The target is 5-hydroxyisourate hydrolase from Vibrio: MPTISCHVLDTAQGLPAPNIDVSLFVLGQQQPIATGITDIDGRVVLDTSNQSIESNTLQLRFYTADYCLAQYKSAFYPFVDVHFTVDPEQRYHIPLLLSPYAYSTYRGS

The starting binder is a nanobody (VHH): QVQLVESGGGLVQPGGSLRLSCAASGFDFSRSDMYWVRQAPGKGPEWLSHMEQGSGVIKYTDSVKGRFTISRDNAKNTLYLQMNSLKPDDTAVYYCVALVFGDDPEFYWGQGTQVTVSS

Predicted structure:
Amino acid sequence: MPTISCHVLDTAQGLPAPNIDVSLFVLGQQQPIATGITDIDGRVVLDTSNQSIESNTLQLRFYTADYCLAQYKSAFYPFVDVHFTVDPEQRYHIPLLLSPYAYSTYRGS
Amino acid sequence: QVQLVESGGGLVQPGGSLRLSCAASGFDFSRSDMYWVRQAPGKGPEWLSHMEQGSGVIKYTDSVKGRFTISRDNAKNTLYLQMNSLKPDDTAVYYCVALVFGDDPEFYWGQGTQVTVSS
């Protein structure tokens, strides 16, 4: 049961990005196995402790539309999906660096 | 302890030029994205220009494009902003900002330097 944390930063404004809904899925499943909302510092932890995970591939979905409309006047990225592989009992930190027409992500620690 | 110290601000007449400097320490400057941001009295911050690590991508907001030039000297850990054709509307506190990558990314701000454009 991996531990997943996220940190969303708005690189166009130099600010954390609060109030972004984030869902975690097992690849191919329709229902999220965990959900959360970024806090005032742009951070969220997705708790998988009560889940049995049979796949090594997870997907995060960052629901960025409302944030982008409010801050950029358009939502070129209405959501951002990040796929990554996991091992059980590992910790994964996934930053999202968001701007109007670009994003990047990497594995933090 | 990340430190960013801006200098080179001052009073200048319209049409004049200034060069701002930002001395950086406490992080890997060459592997960080660097920004210039200004804040005029009574206004929110305006992100003017940035320079990405690695790729060398440089972007400017429309209000300064063609007049301001961002550059960096990685050997001296210094970021620059050359400001030409200055206008009264350019009056603001100018901040150097770093996006420092690593285990967790974070923005760090300098203290700012005042630029005043007035006849």

Numbering is sequential along each chain, with no antibody scheme applied. All structures and outcomes here are computed, so real binding may differ.

The site combines target strand residues, including H7, L9, R43, H93, P95 and L97, with the T11–Q13 loop and the C-terminal stretch from Y106 to S109. The nanobody starts out binding mainly through CDR3, while its framework W47 rests on target Q13 and G14. Mutations are always in the binder, and each variant is built on the working design, meaning the best so far.

## Variant 1

After G102→F and D103→N in CDR3, the interface is plausibly less stable. N103 keeps the aspartate's hydrogen bonds to target S109. F102, however, loses glycine's backbone hydrogen bond to target Y106 and only grazes it, making that the likelier cause.

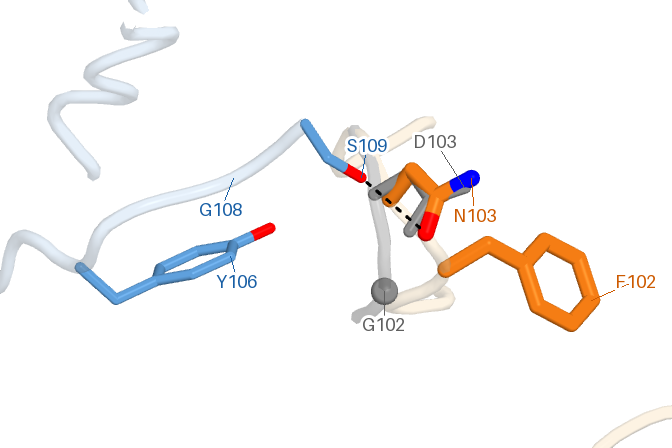
D103→N and G102→F near target Y106, G108 and S109, with old side chains gray, new ones orange and target residues blue. In every panel, a dashed line is a polar contact in that particular model; the text goes by what most predictions agree on, which may be fewer bonds.

## Variant 2

Carrying D103→H and P105→F in CDR3, the modelled complex appears far less stable than the working design. D103 bonded to target S109, and P105 nestled against target L9, P95 and L97. The variant has no reliable placement, so I can't tell which change matters.

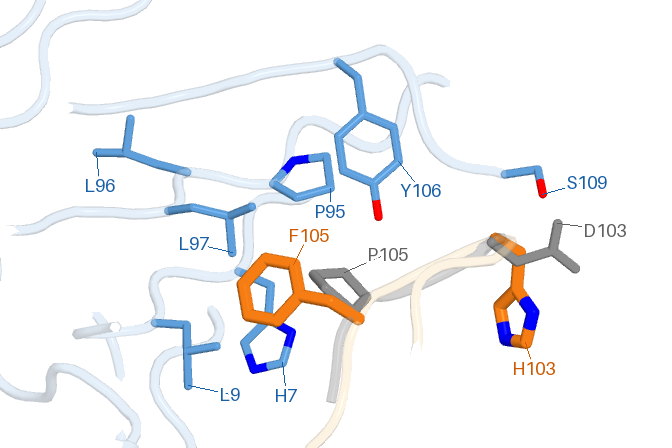
P105→F and D103→H near target L9, P95, L97 and S109.

## Variant 3

F101→W with D104→L, both in CDR3, appears highly detrimental to predicted binding. No trustworthy pose emerges. F101 lay against target L97 and Y106, while D104 hydrogen-bonded to target H7 and H93 and formed a salt bridge with R43. Leucine can do neither polar job, though tryptophan's bulk may also contribute.

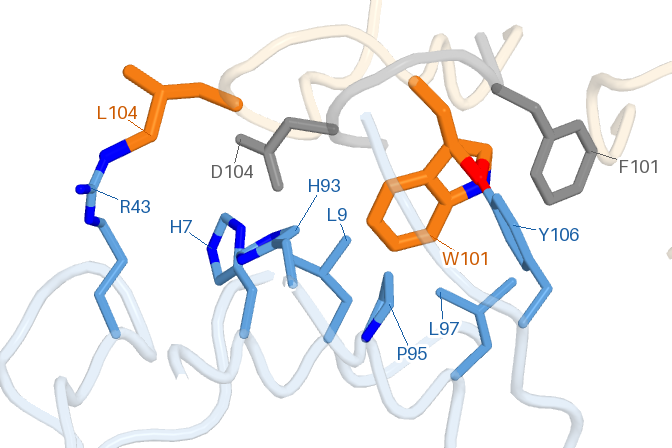
F101→W and D104→L near target H7, R43, H93, L97 and Y106.

## Variant 4

L99→A plus D103→G in CDR3 is predicted to be a major impairment, leaving the pose uncertain. Alanine shortens the side chain that covered target T11. Glycine removes the one bonding to target S109 and may also loosen the loop.

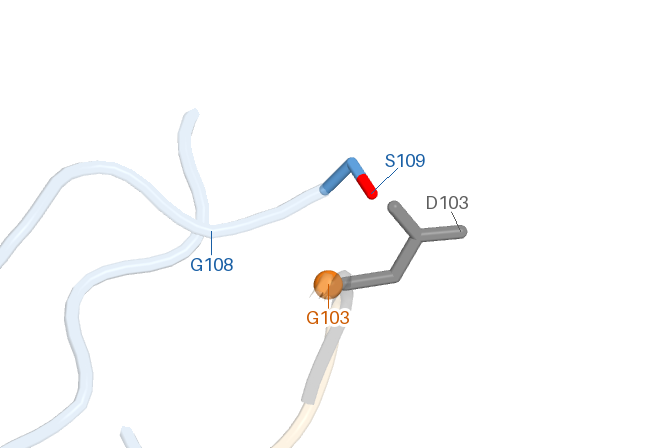
D103→G near target G108 and S109.

## Variant 5

With E52→Y in CDR2 and P105→A in CDR3, the computed interaction loses much of its strength and has no dependable geometry. E52 had no steady contact, so I suspect the alanine, which offers target L9, P95 and L97 less surface and lacks proline's rigidity.

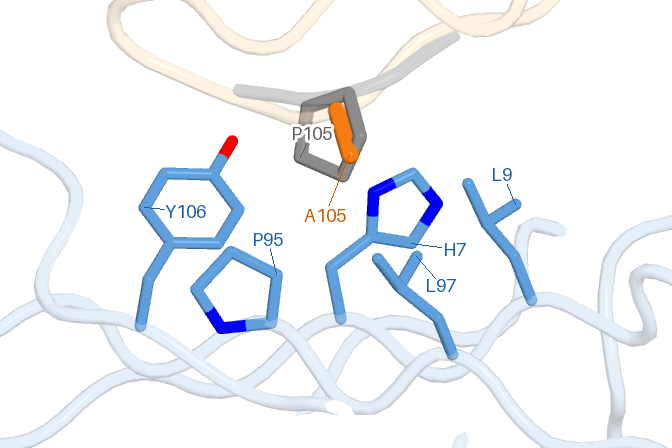
P105→A near target L9, P95 and L97.

## Variant 6

Affinity with L99→N and E106→Q in CDR3 is estimated to be far lower, and the binder cannot be placed reliably. Asparagine puts a polar group where leucine met target T11. Binder E106 only skimmed target H7, L9 and R43, but its charge may have complemented the arginine.

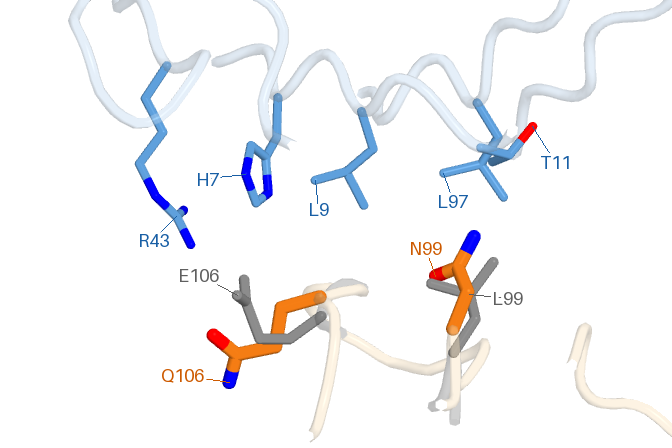
L99→N and E106→Q near target H7, L9, T11 and R43.

## Variant 7

After D28→T in CDR1 and F101→K in CDR3, the interface is plausibly more stable. Position 28 has no steady contact either way. K101 gives up target Y106 but stays against L97, presumably through its hydrocarbon stem, and binder Y35 gains packing against target T11. Neither mutation can be credited alone, and both enter the working design.

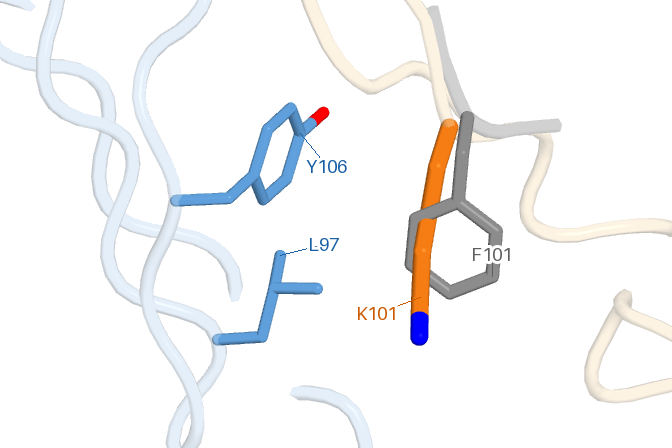
F101→K near target L97 and Y106.

## Variant 8

Carrying Y35→F in CDR1 and F107→Q in CDR3, the modelled complex appears much less stable. Y35 hydrogen-bonded to the target T11 backbone and leaned on T11 and G14; without the hydroxyl, F35 holds no steady contact. Q107 keeps target G14 but loses L9 and L15, which likely prefer a hydrophobic partner. Binder P105 also loses a backbone hydrogen bond to target H7.

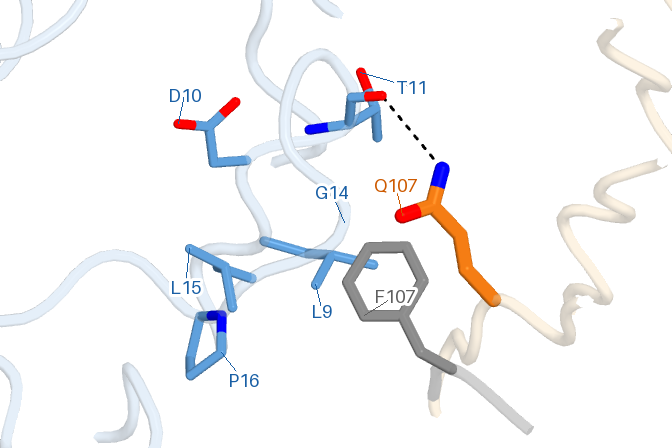
F107→Q near target L9, G14 and L15.

## Variant 9

Y35→L in CDR1 with D103→L in CDR3 appears detrimental to predicted binding. L35 only brushes target T11, and L103 lies against target G108 and S109 without hydrogen bonding. Binder F107 picks up target D10, but that apparently doesn't repay the lost polar contacts.

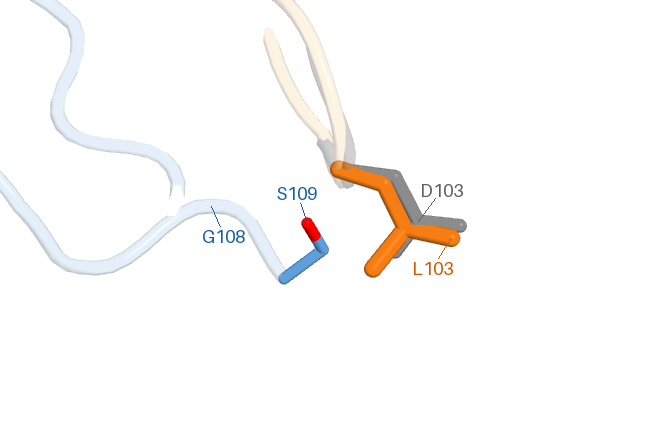
D103→L near target G108 and S109.

## Variant 10

Q53→G in CDR2 plus K101→L in CDR3 is a probable improvement in the model, and both are carried forward. Position 53 makes no steady contact before or after, and L101 meets target L97 just as lysine did. An uncharged side chain may suit that leucine better, but the contacts don't settle it.

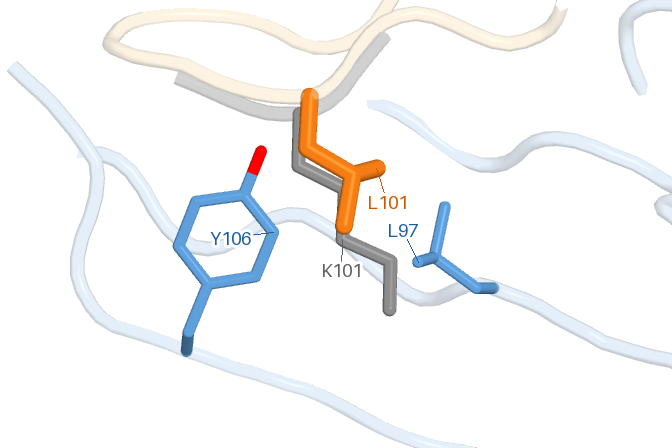
K101→L near target L97 and Y106.

## Variant 11

With Y35→H in CDR1 and D103→W in CDR3, the computed interaction weakens sharply. W103 reaches target H93, G108 and S109 and still hydrogen-bonds to S109, though the backbone-to-backbone bond goes. Binder L101 shifts from target L97 to Y106. H35 loses the bond to target T11 and most of the packing, suggesting histidine is too short to replace tyrosine.

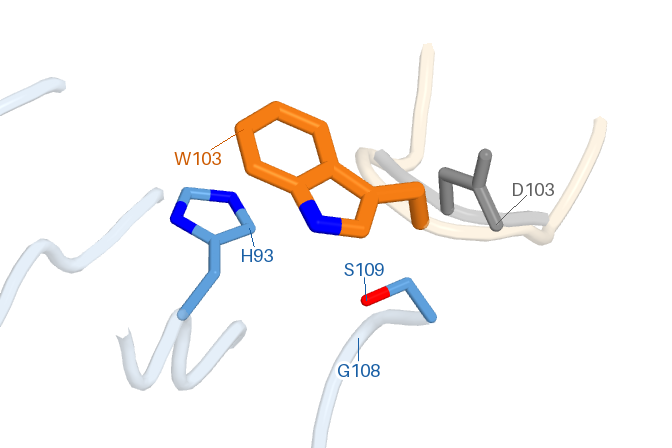
D103→W near target H93, G108 and S109.

## Variant 12

Affinity with L101→I and F107→P in CDR3 is estimated to be far lower, with no credible pose. Isoleucine is a modest change beside target L97. Proline seems more suspect, since it removes the ring covering target L9, G14 and L15 and constrains the backbone.

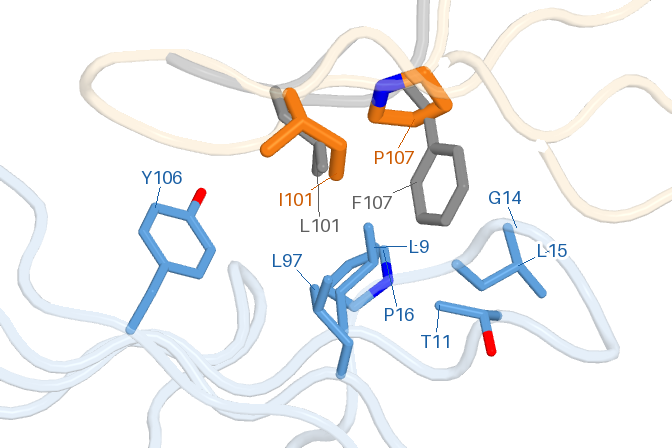
F107→P and L101→I near target L9, G14, L15 and L97.

## Variant 13

After E52→K in CDR2 and L101→F in CDR3, the interface is plausibly less stable. F101 keeps target L97, K52 just reaches target T11, and binder D104 and P105 gain packing against target H7 and Y106, respectively. These contacts don't explain the drop, though the charge reversal could play a part.

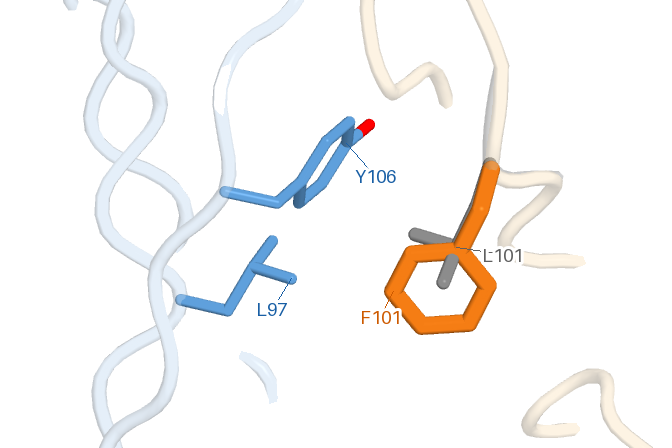
L101→F near target L97 and Y106.

## Variant 14

Carrying D103→T and P105→S in CDR3, the modelled complex appears far less stable, and its arrangement is unresolved. Threonine may not reproduce the aspartate's bonding to target S109, and small, polar serine seems a poor match for target L9, P95 and L97.

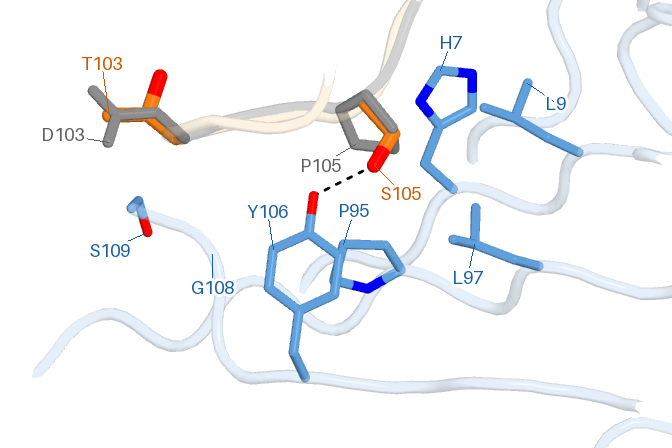
P105→S and D103→T near target L9, P95, L97 and S109.

## Variant 15

L101→F with P105→Y in CDR3 appears beneficial to predicted binding, and the pair joins the working design.

The loop's contacts reorganize. Y105 gives up proline's contacts with target H7, L9 and P95, lies against L97 and Y106, and makes a backbone hydrogen bond to Y106. F101 moves from target L97 to Y106. Binder G102 and D103 lose hydrogen bonds to target Y106 and S109, but D104 now bonds to both, and framework P45 meets target L15.

Gathering aromatic rings around target Y106 may be what pays off. F101 also featured in variant 13, and a ring at 105 in variant 2, so their value seems to depend on context.

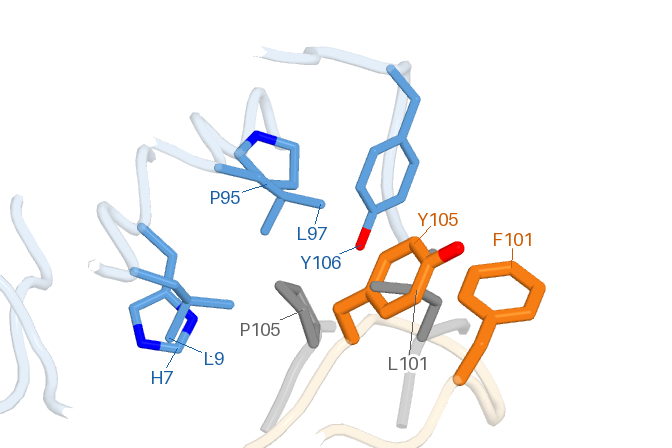
P105→Y and L101→F near target L9, P95, L97 and Y106.

## Variant 16

G102→M plus Y105→W in CDR3 is a probable improvement in the model, and both are kept. W105 retains tyrosine's contacts with target L97 and Y106, including the backbone bond, and its larger ring may cover them better. Binder D104 adds packing against target S109. M102 has no steady contact, but unlike in variant 1, the glycine has no bond to lose.

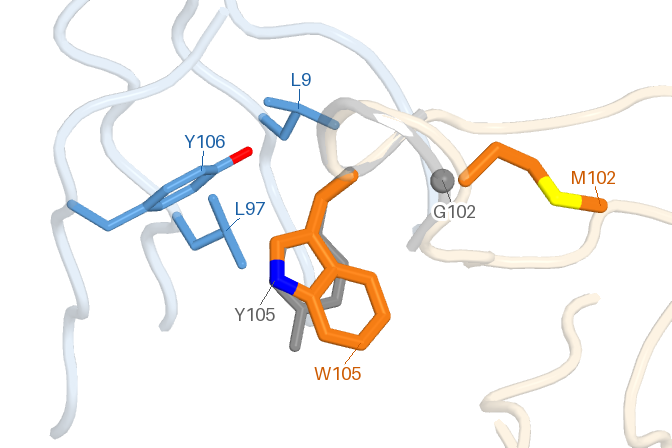
Y105→W and G102→M near target L9, L97 and Y106.

## Variant 17

With H50→F in CDR2 and L99→S in CDR3, the computed interaction loses a great deal of strength, and the pose becomes unreliable. Phenylalanine cannot make histidine's hydrogen bond to the target A12 backbone, and serine offers target T11 little to rest against. Either could be responsible.

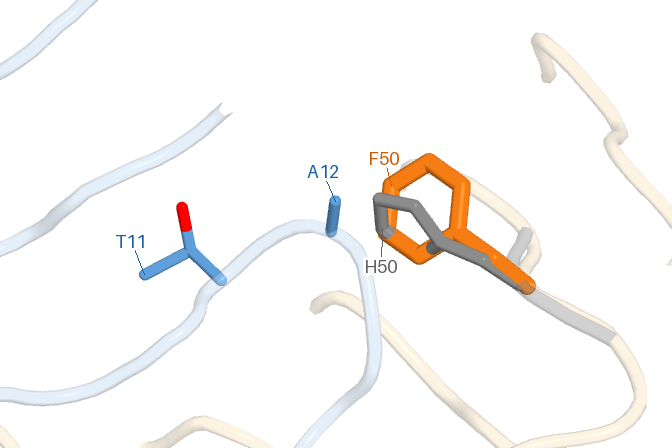
H50→F near target T11 and A12, with the variant laid onto the earlier design's pose.

## Variant 18

Affinity with D33→Y in CDR1 and D104→Y in CDR3 is estimated to be much lower. Position 33 only grazes target T11 in both forms. Y104 loses the hydrogen bonds to target Y106 and S109 and the packing against G108 and S109, merely brushing R43 and Y106. That looks like the main cost.

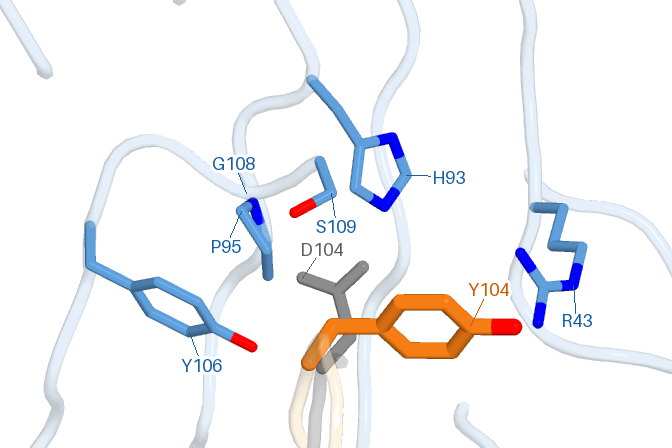
D104→Y near target R43, Y106, G108 and S109.

## The resulting design

The best design overall is variant 16: QVQLVESGGGLVQPGGSLRLSCAASGFTFSRSDMYWVRQAPGKGPEWLSHMEGGSGVIKYTDSVKGRFTISRDNAKNTLYLQMNSLKPDDTAVYYCVALVFMDDWEFYWGQGTQVTVSS

It differs from the start by D28→T, Q53→G, G102→M and P105→W, with position 101 back at phenylalanine. It is predicted to bind far better, and its interface is modelled with confidence.

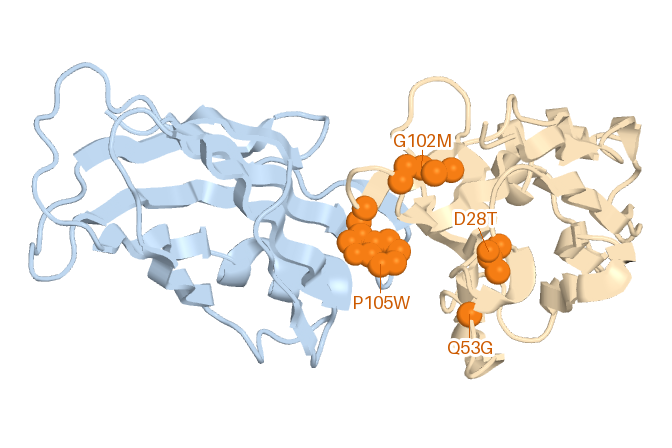
The whole final complex, with the target pale blue, the binder pale orange and side chains that differ from the start as orange spheres.

## What this target wants

Mutations came in pairs, so individual preferences are inferences. At target L97 and Y106, the predictions favor a large aromatic at binder position 105, tyrosine or tryptophan, alongside F101. Lysine and leucine also serve at 101 when 105 is proline.

Around target T11–G14, they favor Y35 and H50 for backbone hydrogen bonds, with L99 covering T11. Target L9 and L15 suit hydrophobic partners: binder F107 covers both, and framework V37, P45 and W109 surround L15, while W47 rests on target Q13.

They also favor an acidic stretch in CDR3, with D103 and D104 bonding to the target's C-terminal residues and E106 forming a salt bridge with target R43.

The changes to avoid, going by the predictions, are replacing Y35, D103 or D104, putting small or polar residues at 99, shrinking 105 to alanine or serine, and removing the ring at 107.